Engineer: The target is a DUF192 domain-containing protein from Candidatus Pacearchaeota, possibly just one domain: MVVINHKGKKINIPAKKVSFFSTGLIFRTKNTKNLWFRNLPKGNFSLTSLFVFFPFLVLWLDEKNNVIDTRIAGPFKLSIKTKRIFSSIIEIPLNKRNIKIINFFVGKGNI

The starting binder is a nanobody, numbered sequentially rather than by an antibody scheme: DVQLQASGGGSVQAGGSLRLSCVASQNNIKFYLMGWYRQVPGSQRERVALIMDGNSYYAGSVEGRFTISRDNAKNSIYLQMNNLKPEDSAVYYCRAWSSGSYWGQGTQVTVSS

The two are predicted to dock like this:
Amino acid sequence: MVVINHKGKKINIPAKKVSFFSTGLIFRTKNTKNLWFRNLPKGNFSLTSLFVFFPFLVLWLDEKNNVIDTRIAGPFKLSIKTKRIFSSIIEIPLNKRNIKIINFFVGKGNI
Amino acid sequence: DVQLQASGGGSVQAGGSLRLSCVASQNNIKFYLMGWYRQVPGSQRERVALIMDGNSYYAGSVEGRFTISRDNAKNSIYLQMNNLKPEDSAVYYCRAWSSGSYWGQGTQVTVSS
């Protein structure tokens, strides 16, 4: 479980803690666990979904676990990036298990 | 670039039905998530229905009355709205996600008592 803040609301996300050097979602099925990449070098470096075979929601977080950017990323992308400076990332496969989380981030269309 | 074309709005008496359509301008683009939103003046847009990987999800206020469906060959989604109520009156927007998200133009639905 990781507690994050988005638009003034605290949300618990079930996620496996992984390091910067983890292969992430590579070669996994869409039913794999959500991943929380902690203790990343502070910056705005890009992610890749090469050898990821399913779409996923990306949450970029600051040091206080505030959500600072979101994206739905497709498989096989060379680069997935934000212009914001972030400290951690959560990757959430687009699957039935995660639909409530996905709906929370897309449920209000005010932006 | 991708354009979403929404249609099917109109006026209907309470208890009536309408069917909304949303067609993407390009059939070759893979959308991973699609849905319908609605907006009443003075309020934020709110999700009405989502479709993801063949599974459909609804706002509680419309569950059992509205049905979202998708035609992958035409890269389109639909919203069948049955047993319409005056509180369903709103501008309805379709939305789709690929590398970014795209909004259709609004289509007005007006339900009179």

Where does it sit?

Analyst: Its CDR2 loop lies against the target helix carrying Ile99, Ile102 and Asn103, while CDR1 and CDR3 reach target Pro55, Ile72 and Val106. Framework residues meet the target's C-terminal stretch. All structures and outcomes here come from computation, with nothing measured experimentally.

Engineer: The first trial changes the binder's leucine 50 to isoleucine and serine 99 to glutamate. Leu50 packs against target Asn103 and Val106; Ser99 grazes target Arg71 and Ile72.

Analyst: A predicted gain, so both enter the working design. Ile50 keeps the same partners, and Glu99 forms a salt bridge with target Lys77. Binder Tyr57 also gains target Lys100 and Asn103. The charge pair plausibly helps, but neither substitution is isolated.

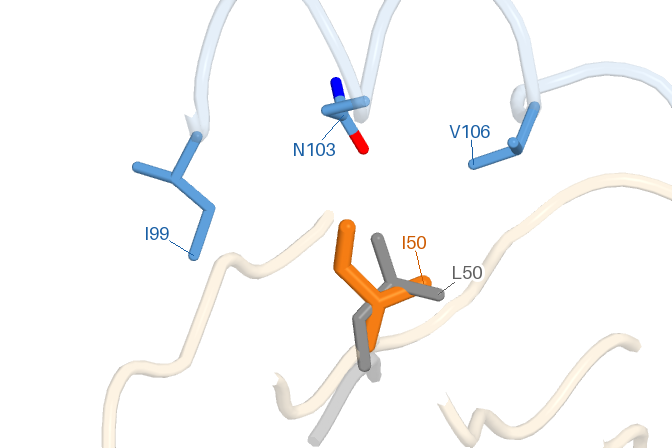
Leucine 50 to isoleucine near target Ile99, Asn103 and Val106, with the old side chain gray, the new orange and the target blue. In every panel, a dashed line is a polar contact in that particular model; the text goes by what most predictions agree on, which may be fewer bonds.

Engineer: Next, isoleucine 50 to glutamate and tryptophan 97 to methionine? Both touch target Val106, and Trp97 also covers target Ile72.

Analyst: The predicted loss is large, with no reliable pose. A charge beside valine and the removal of a broad ring could each spoil nonpolar packing.

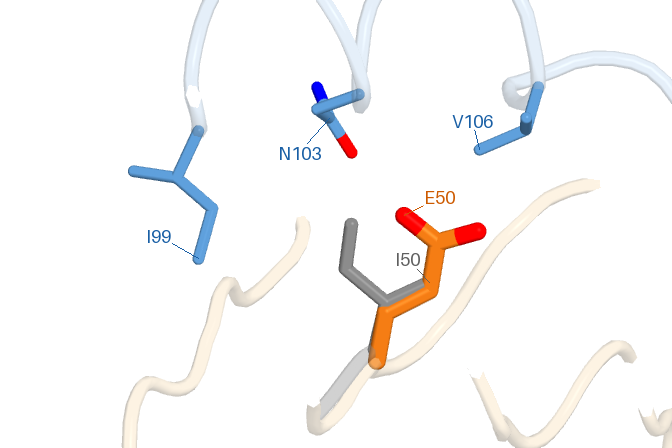
Isoleucine 50 to glutamate, overlaid on the earlier pose near target Asn103 and Val106.

Engineer: Take tyrosine 32 to tryptophan and tyrosine 57 to threonine. Tyr32 rests on target Pro55, Gly74 and Pro75; Tyr57 on target Ile99, Lys100 and Asn103.

Analyst: That gives a predicted loss. Trp32 holds no lasting contact. Thr57 keeps target Ile99 and hydrogen-bonds to Asn103 but loses Lys100, so both positions seem to surrender packing.

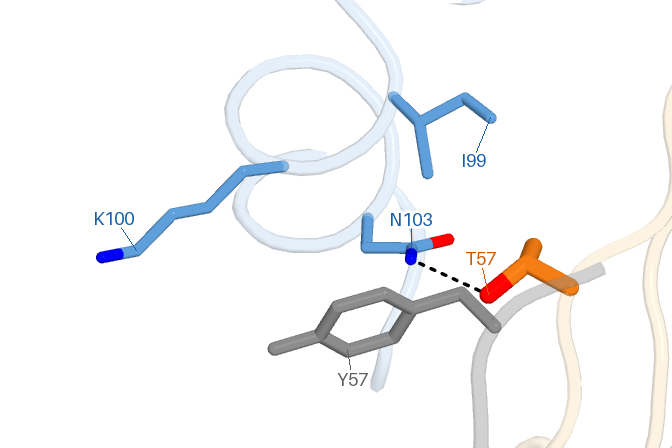
Tyrosine 57 to threonine beside target Ile99, Lys100 and Asn103.

Engineer: What about tyrosine 57 to arginine, on that same helix, with arginine 95 to glutamate? Arg95 hydrogen-bonds to the backbone of target Ile111.

Analyst: A large predicted loss, and no credible pose emerges. Glutamate cannot donate that hydrogen bond, and arginine near target Lys100 may be repelled.

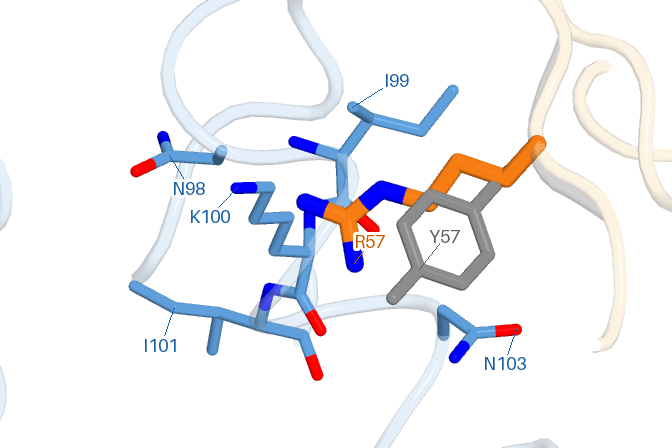
Tyrosine 57 to arginine, overlaid on the earlier pose near target Ile99, Lys100 and Asn103.

Engineer: And leucine 33 to isoleucine alone? Leu33 touches target Val106.

Analyst: This is a predicted gain and joins the working design. Ile33 instead meets target Leu94 and Ile102, and binder Tyr32 adds target Ile72 and Leu94. Some framework contacts with target Gly107 and Gly109 disappear. Branching nearer the backbone probably seats CDR1 better on this hydrophobic patch.

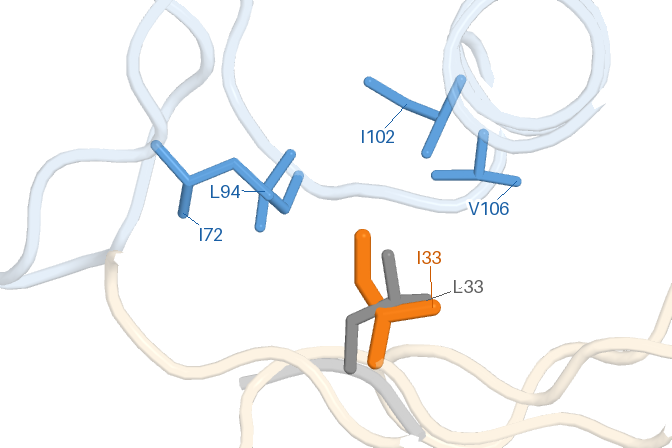
Leucine 33 to isoleucine among target Ile72, Leu94, Ile102 and Val106.

Engineer: Now tryptophan 97 to tyrosine and glycine 100 to aspartate. Trp97 covers target Ile72 and Val106; Gly100 has no consistent partner.

Analyst: Both are carried forward on a predicted gain. Tyr97 retains that packing, adds target Ile111 and hydrogen-bonds to its backbone. Asp100 stays unengaged. The contacts suggest the tyrosine is responsible, though the pairing leaves that unproven.

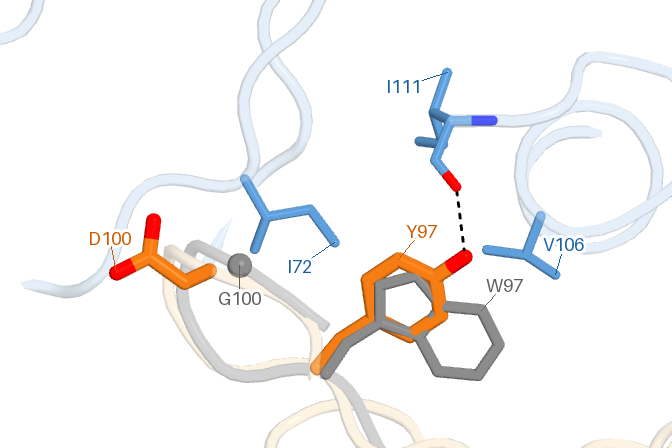
Tryptophan 97 to tyrosine and glycine 100 to aspartate, with target Ile72, Val106 and Ile111.

Engineer: Suppose we change tyrosine 32 to histidine and glutamate 99 to aspartate. Tyr32 now spans target Pro55, Ile72, Gly74 and Leu94. Glu99 pairs with target Lys77 and hydrogen-bonds to the Gly74 backbone.

Analyst: Together they bring a large predicted loss. His32 misses target Leu94, while Asp99 keeps the salt bridge without the backbone bond. Both may be too short.

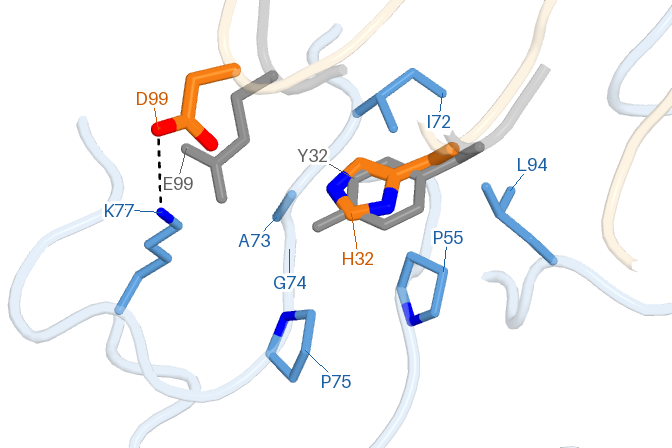
Tyrosine 32 to histidine and glutamate 99 to aspartate, near target Pro55, Gly74, Lys77 and Leu94.

Engineer: How about tyrosine 57 to tryptophan with serine 98 to leucine? Tyr57 lines the target helix; Ser98 only brushes target Ile72.

Analyst: Another large predicted loss, and the binder shifts. Trp57 loses target Lys100. Leu98 contacts target Ile72 and Gly74, while binder Tyr32 loses both, and target Pro55 too. The added bulk may displace CDR1.

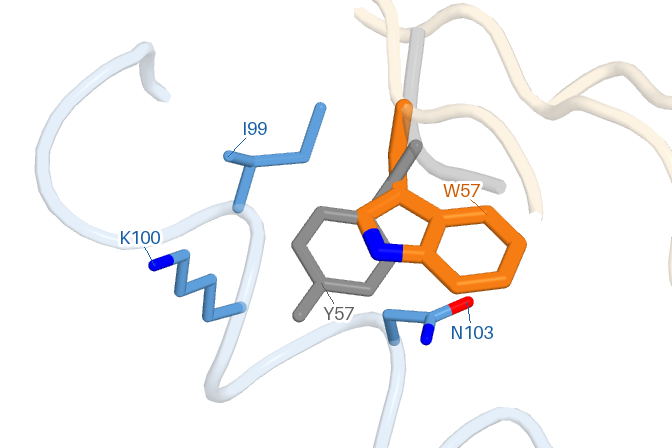
Tyrosine 57 to tryptophan beside target Ile99, Lys100 and Asn103.

Engineer: Consider serine 56 to phenylalanine and glutamate 99 to phenylalanine. Ser56 skims target Ile99; Glu99 holds target Lys77 and Gly74.

Analyst: The pair produces a large predicted loss. Phe56 still only skims. Phe99 lies against target Arg71 and Lys77, but its packing probably cannot replace the salt bridge and hydrogen bond.

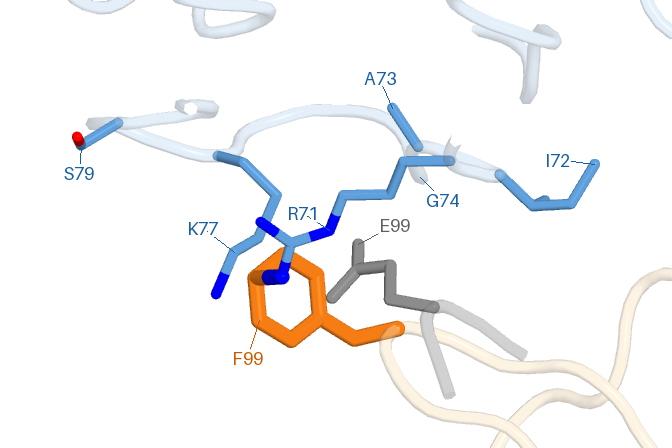
Glutamate 99 to phenylalanine near target Arg71, Gly74 and Lys77.

Engineer: Then tyrosine 32 to serine and tyrosine 97 to phenylalanine? Tyr32 covers the patch from target Pro55 to Leu94; Tyr97 touches target Ile72, Val106 and Ile111.

Analyst: Here too the predicted loss is large. Ser32 reaches only target Pro55. Phe97 preserves the packing but, lacking a hydroxyl, drops the bond to target Ile111. Either could be costly.

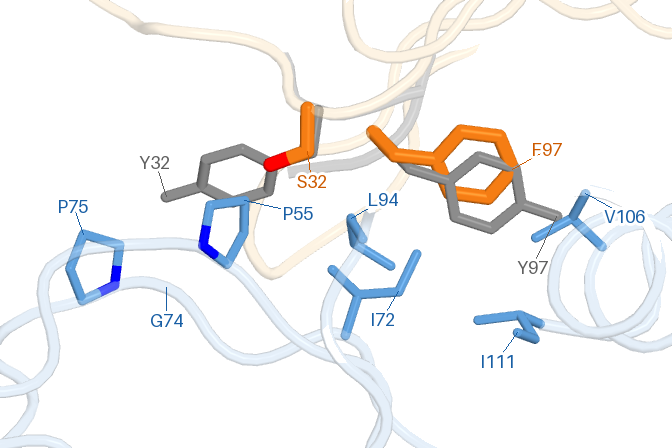
Tyrosine 32 to serine and tyrosine 97 to phenylalanine, with target Pro55, Ile72 and Ile111.

Engineer: Those tyrosines share target Ile72. What of tyrosine 32 to tryptophan with tyrosine 97 to serine?

Analyst: A large predicted loss, without a dependable pose. Serine probably leaves hydrophobic surface uncovered, and tryptophan at 32 already failed to settle in an earlier pairing.

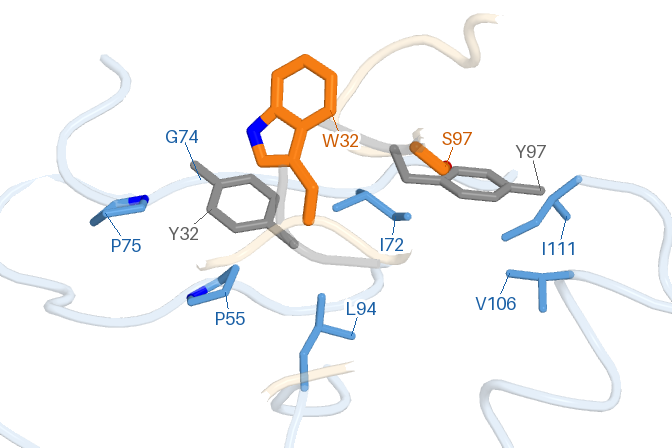
Tyrosine 97 to serine and tyrosine 32 to tryptophan, overlaid on the earlier pose around target Ile72.

Engineer: Next come tyrosine 32 to proline and serine 56 to alanine, replacing the ring on the target's Pro55 patch and a light touch on target Ile99.

Analyst: They cause a large predicted loss. Pro32 keeps target Pro55 and Leu94 but misses Ile72 and Gly74, and Ala56 has no stable contact. Proline may also distort CDR1.

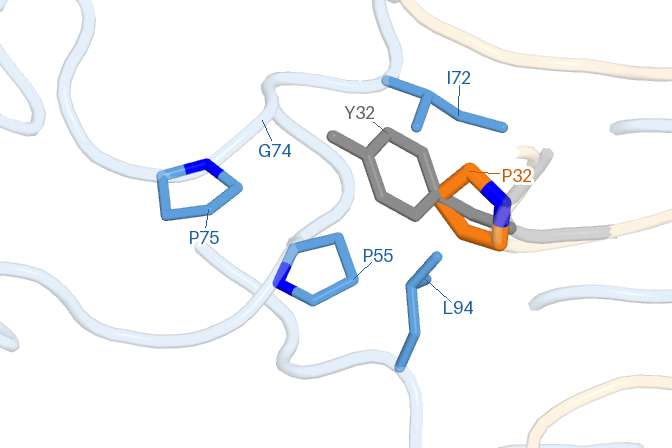
Tyrosine 32 to proline among target Pro55, Ile72, Gly74 and Leu94.

Engineer: And tyrosine 32 to arginine with glutamate 99 to serine? Both originals contact target Gly74, and Glu99 pairs with target Lys77.

Analyst: The result is a large predicted loss and an uncertain pose. Putting positive charge on a nonpolar patch while removing the lysine's partner seems a poor match.

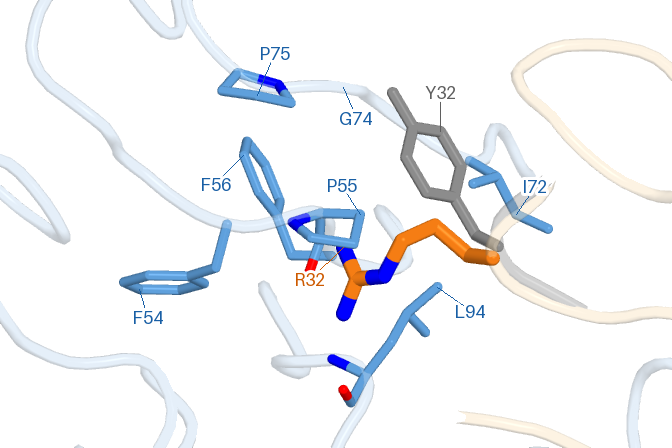
Tyrosine 32 to arginine, overlaid on the earlier pose near target Pro55, Ile72 and Leu94.

Engineer: Take tyrosine 97 to arginine and glutamate 99 to aspartate. Tyr97 engages target Ile72, Val106 and Ile111; Glu99, target Gly74 and Lys77.

Analyst: Again, a large predicted loss. Arg97 gives up target Val106 and the Ile111 hydrogen bond. Asp99 keeps its polar links but no longer packs against target Lys77. Poorer packing at either position could explain it.

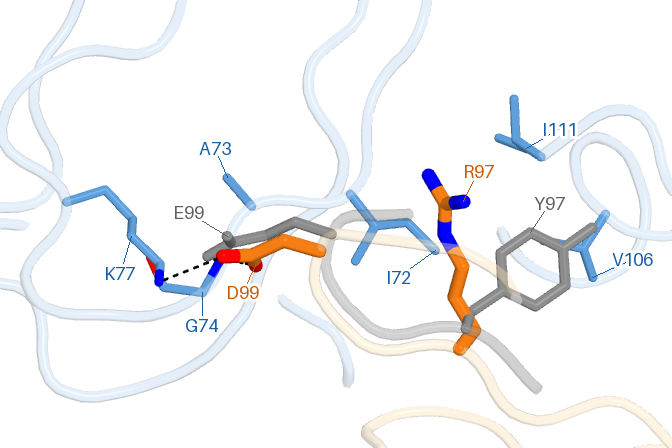
Glutamate 99 to aspartate and tyrosine 97 to arginine, near target Lys77, Val106 and Ile111.

Engineer: What about tyrosine 32 to histidine, on the target's Pro55 patch, with asparagine 55 to threonine? Binder Asn55 touches target Lys96.

Analyst: It comes out as a large predicted loss. Thr55 keeps target Lys96 and adds Ile99, but His32 lets go of target Ile72 and Gly74. Histidine again appears unable to span the patch.

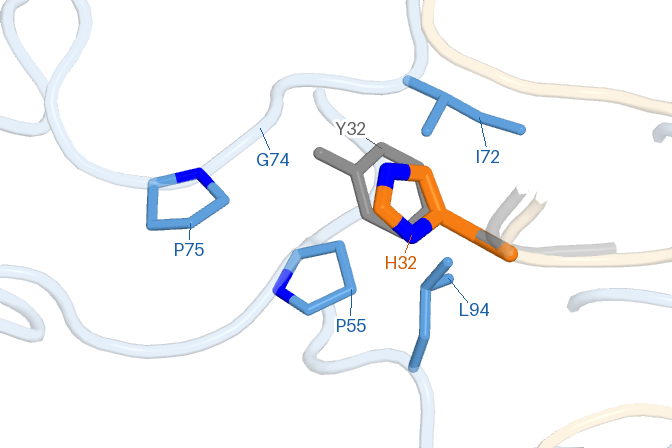
Tyrosine 32 to histidine among target Pro55, Ile72, Gly74 and Leu94.

Engineer: And glutamate 99 to aspartate by itself, where Glu99 holds target Gly74 and Lys77?

Analyst: A large predicted loss, although the hydrogen bond, packing and salt bridge all persist. The contacts don't explain it; perhaps the shorter chain strains their geometry. This substitution could therefore account for the losses in both earlier pairs containing it.

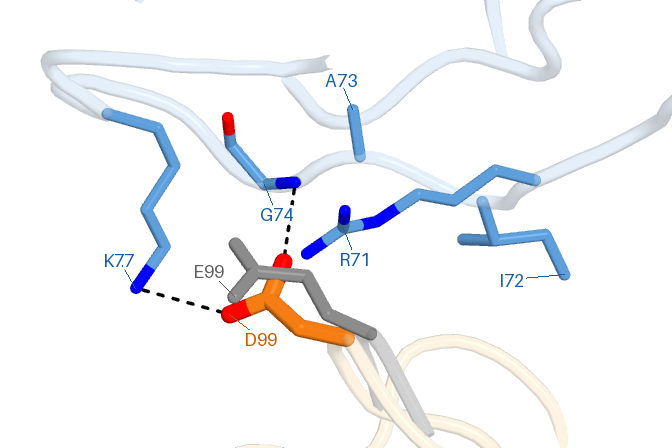
Glutamate 99 to aspartate near target Gly74 and Lys77.

Engineer: Now tyrosine 57 to isoleucine and tyrosine 97 to alanine. Tyr57 lines the target helix; Tyr97 covers target Ile72, Val106 and Ile111.

Analyst: These yield a large predicted loss. Ile57 keeps the tyrosine's partners, but Ala97 scarcely reaches target Ile72, and binder Tyr37 and Ile50 lose target Val106. The missing ring at 97 is the likelier cause.

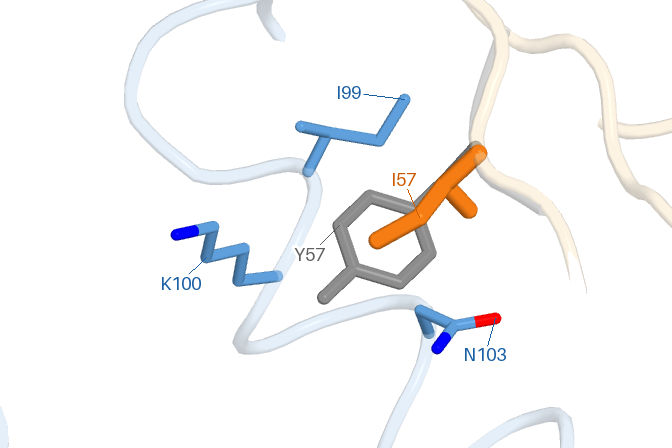
Tyrosine 57 to isoleucine beside target Ile99, Lys100 and Asn103.

Engineer: How does serine 98 to glycine fare? Ser98 just grazes target Ile72.

Analyst: It is a large predicted loss. Gly98 grazes likewise, and contacts appear at target Gly109. However, binder Tyr32 loses target Ile72, binder Ile33 loses target Ile102, and binder Tyr97 loses its hydrogen bond. Serine may help shape CDR3, which glycine would loosen.

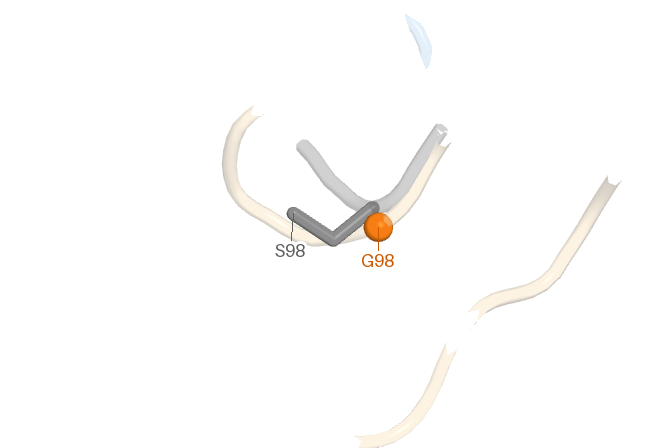
Serine 98 to glycine, with no target residue close enough to draw.

Engineer: Then isoleucine 50 to leucine and aspartate 100 to tyrosine? Ile50 touches target Asn103 and Val106; Asp100 has no regular partner.

Analyst: The predictions show a large loss. Leu50 keeps only target Val106, and Tyr100 finds no partner. Binder Ile33 loses target Ile102, and binder Tyr97 its hydrogen bond. Either substitution might subtly alter the seating.

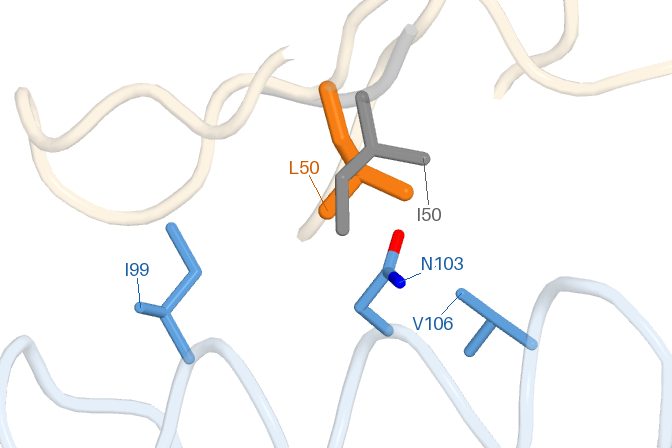
Isoleucine 50 to leucine near target Ile99, Asn103 and Val106.

Engineer: Which design is best overall?

Analyst: The working design from the sixth trial, a large predicted gain over the start, with a confidently modelled interface. It carries Ile33, Ile50, Tyr97, Glu99 and Asp100: DVQLQASGGGSVQAGGSLRLSCVASQNNIKFYIMGWYRQVPGSQRERVAIIMDGNSYYAGSVEGRFTISRDNAKNSIYLQMNNLKPEDSAVYYCRAYSEDSYWGQGTQVTVSS

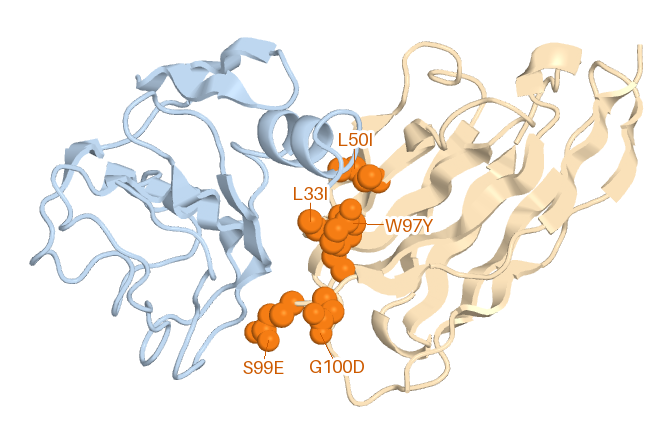
The final complex, target pale blue and binder pale orange, with side chains that differ from the start as orange spheres.

Engineer: So what does this target want?

Analyst: The predictions favor close nonpolar packing edged by polar links. Binder Tyr32 and Ile33 cover the patch around target Pro55, Ile72, Leu94 and Ile102, while binder Ile50, Met52 and Tyr57 line the helix. Position 97 suits tyrosine, whose ring packs while it hydrogen-bonds to target Ile111. Position 99 needs glutamate's charge and apparently its length, facing target Lys77. Binder Tyr37, Arg47, Asp53 and Arg95 supply further polar links.

They disfavor aspartate at 99 and glycine at 98, each costly alone. Less certainly, since the evidence comes from pairs, they argue against replacing the tyrosines at 32, 57 and 97, adding bulk at 98, or placing charges against the hydrophobic surface.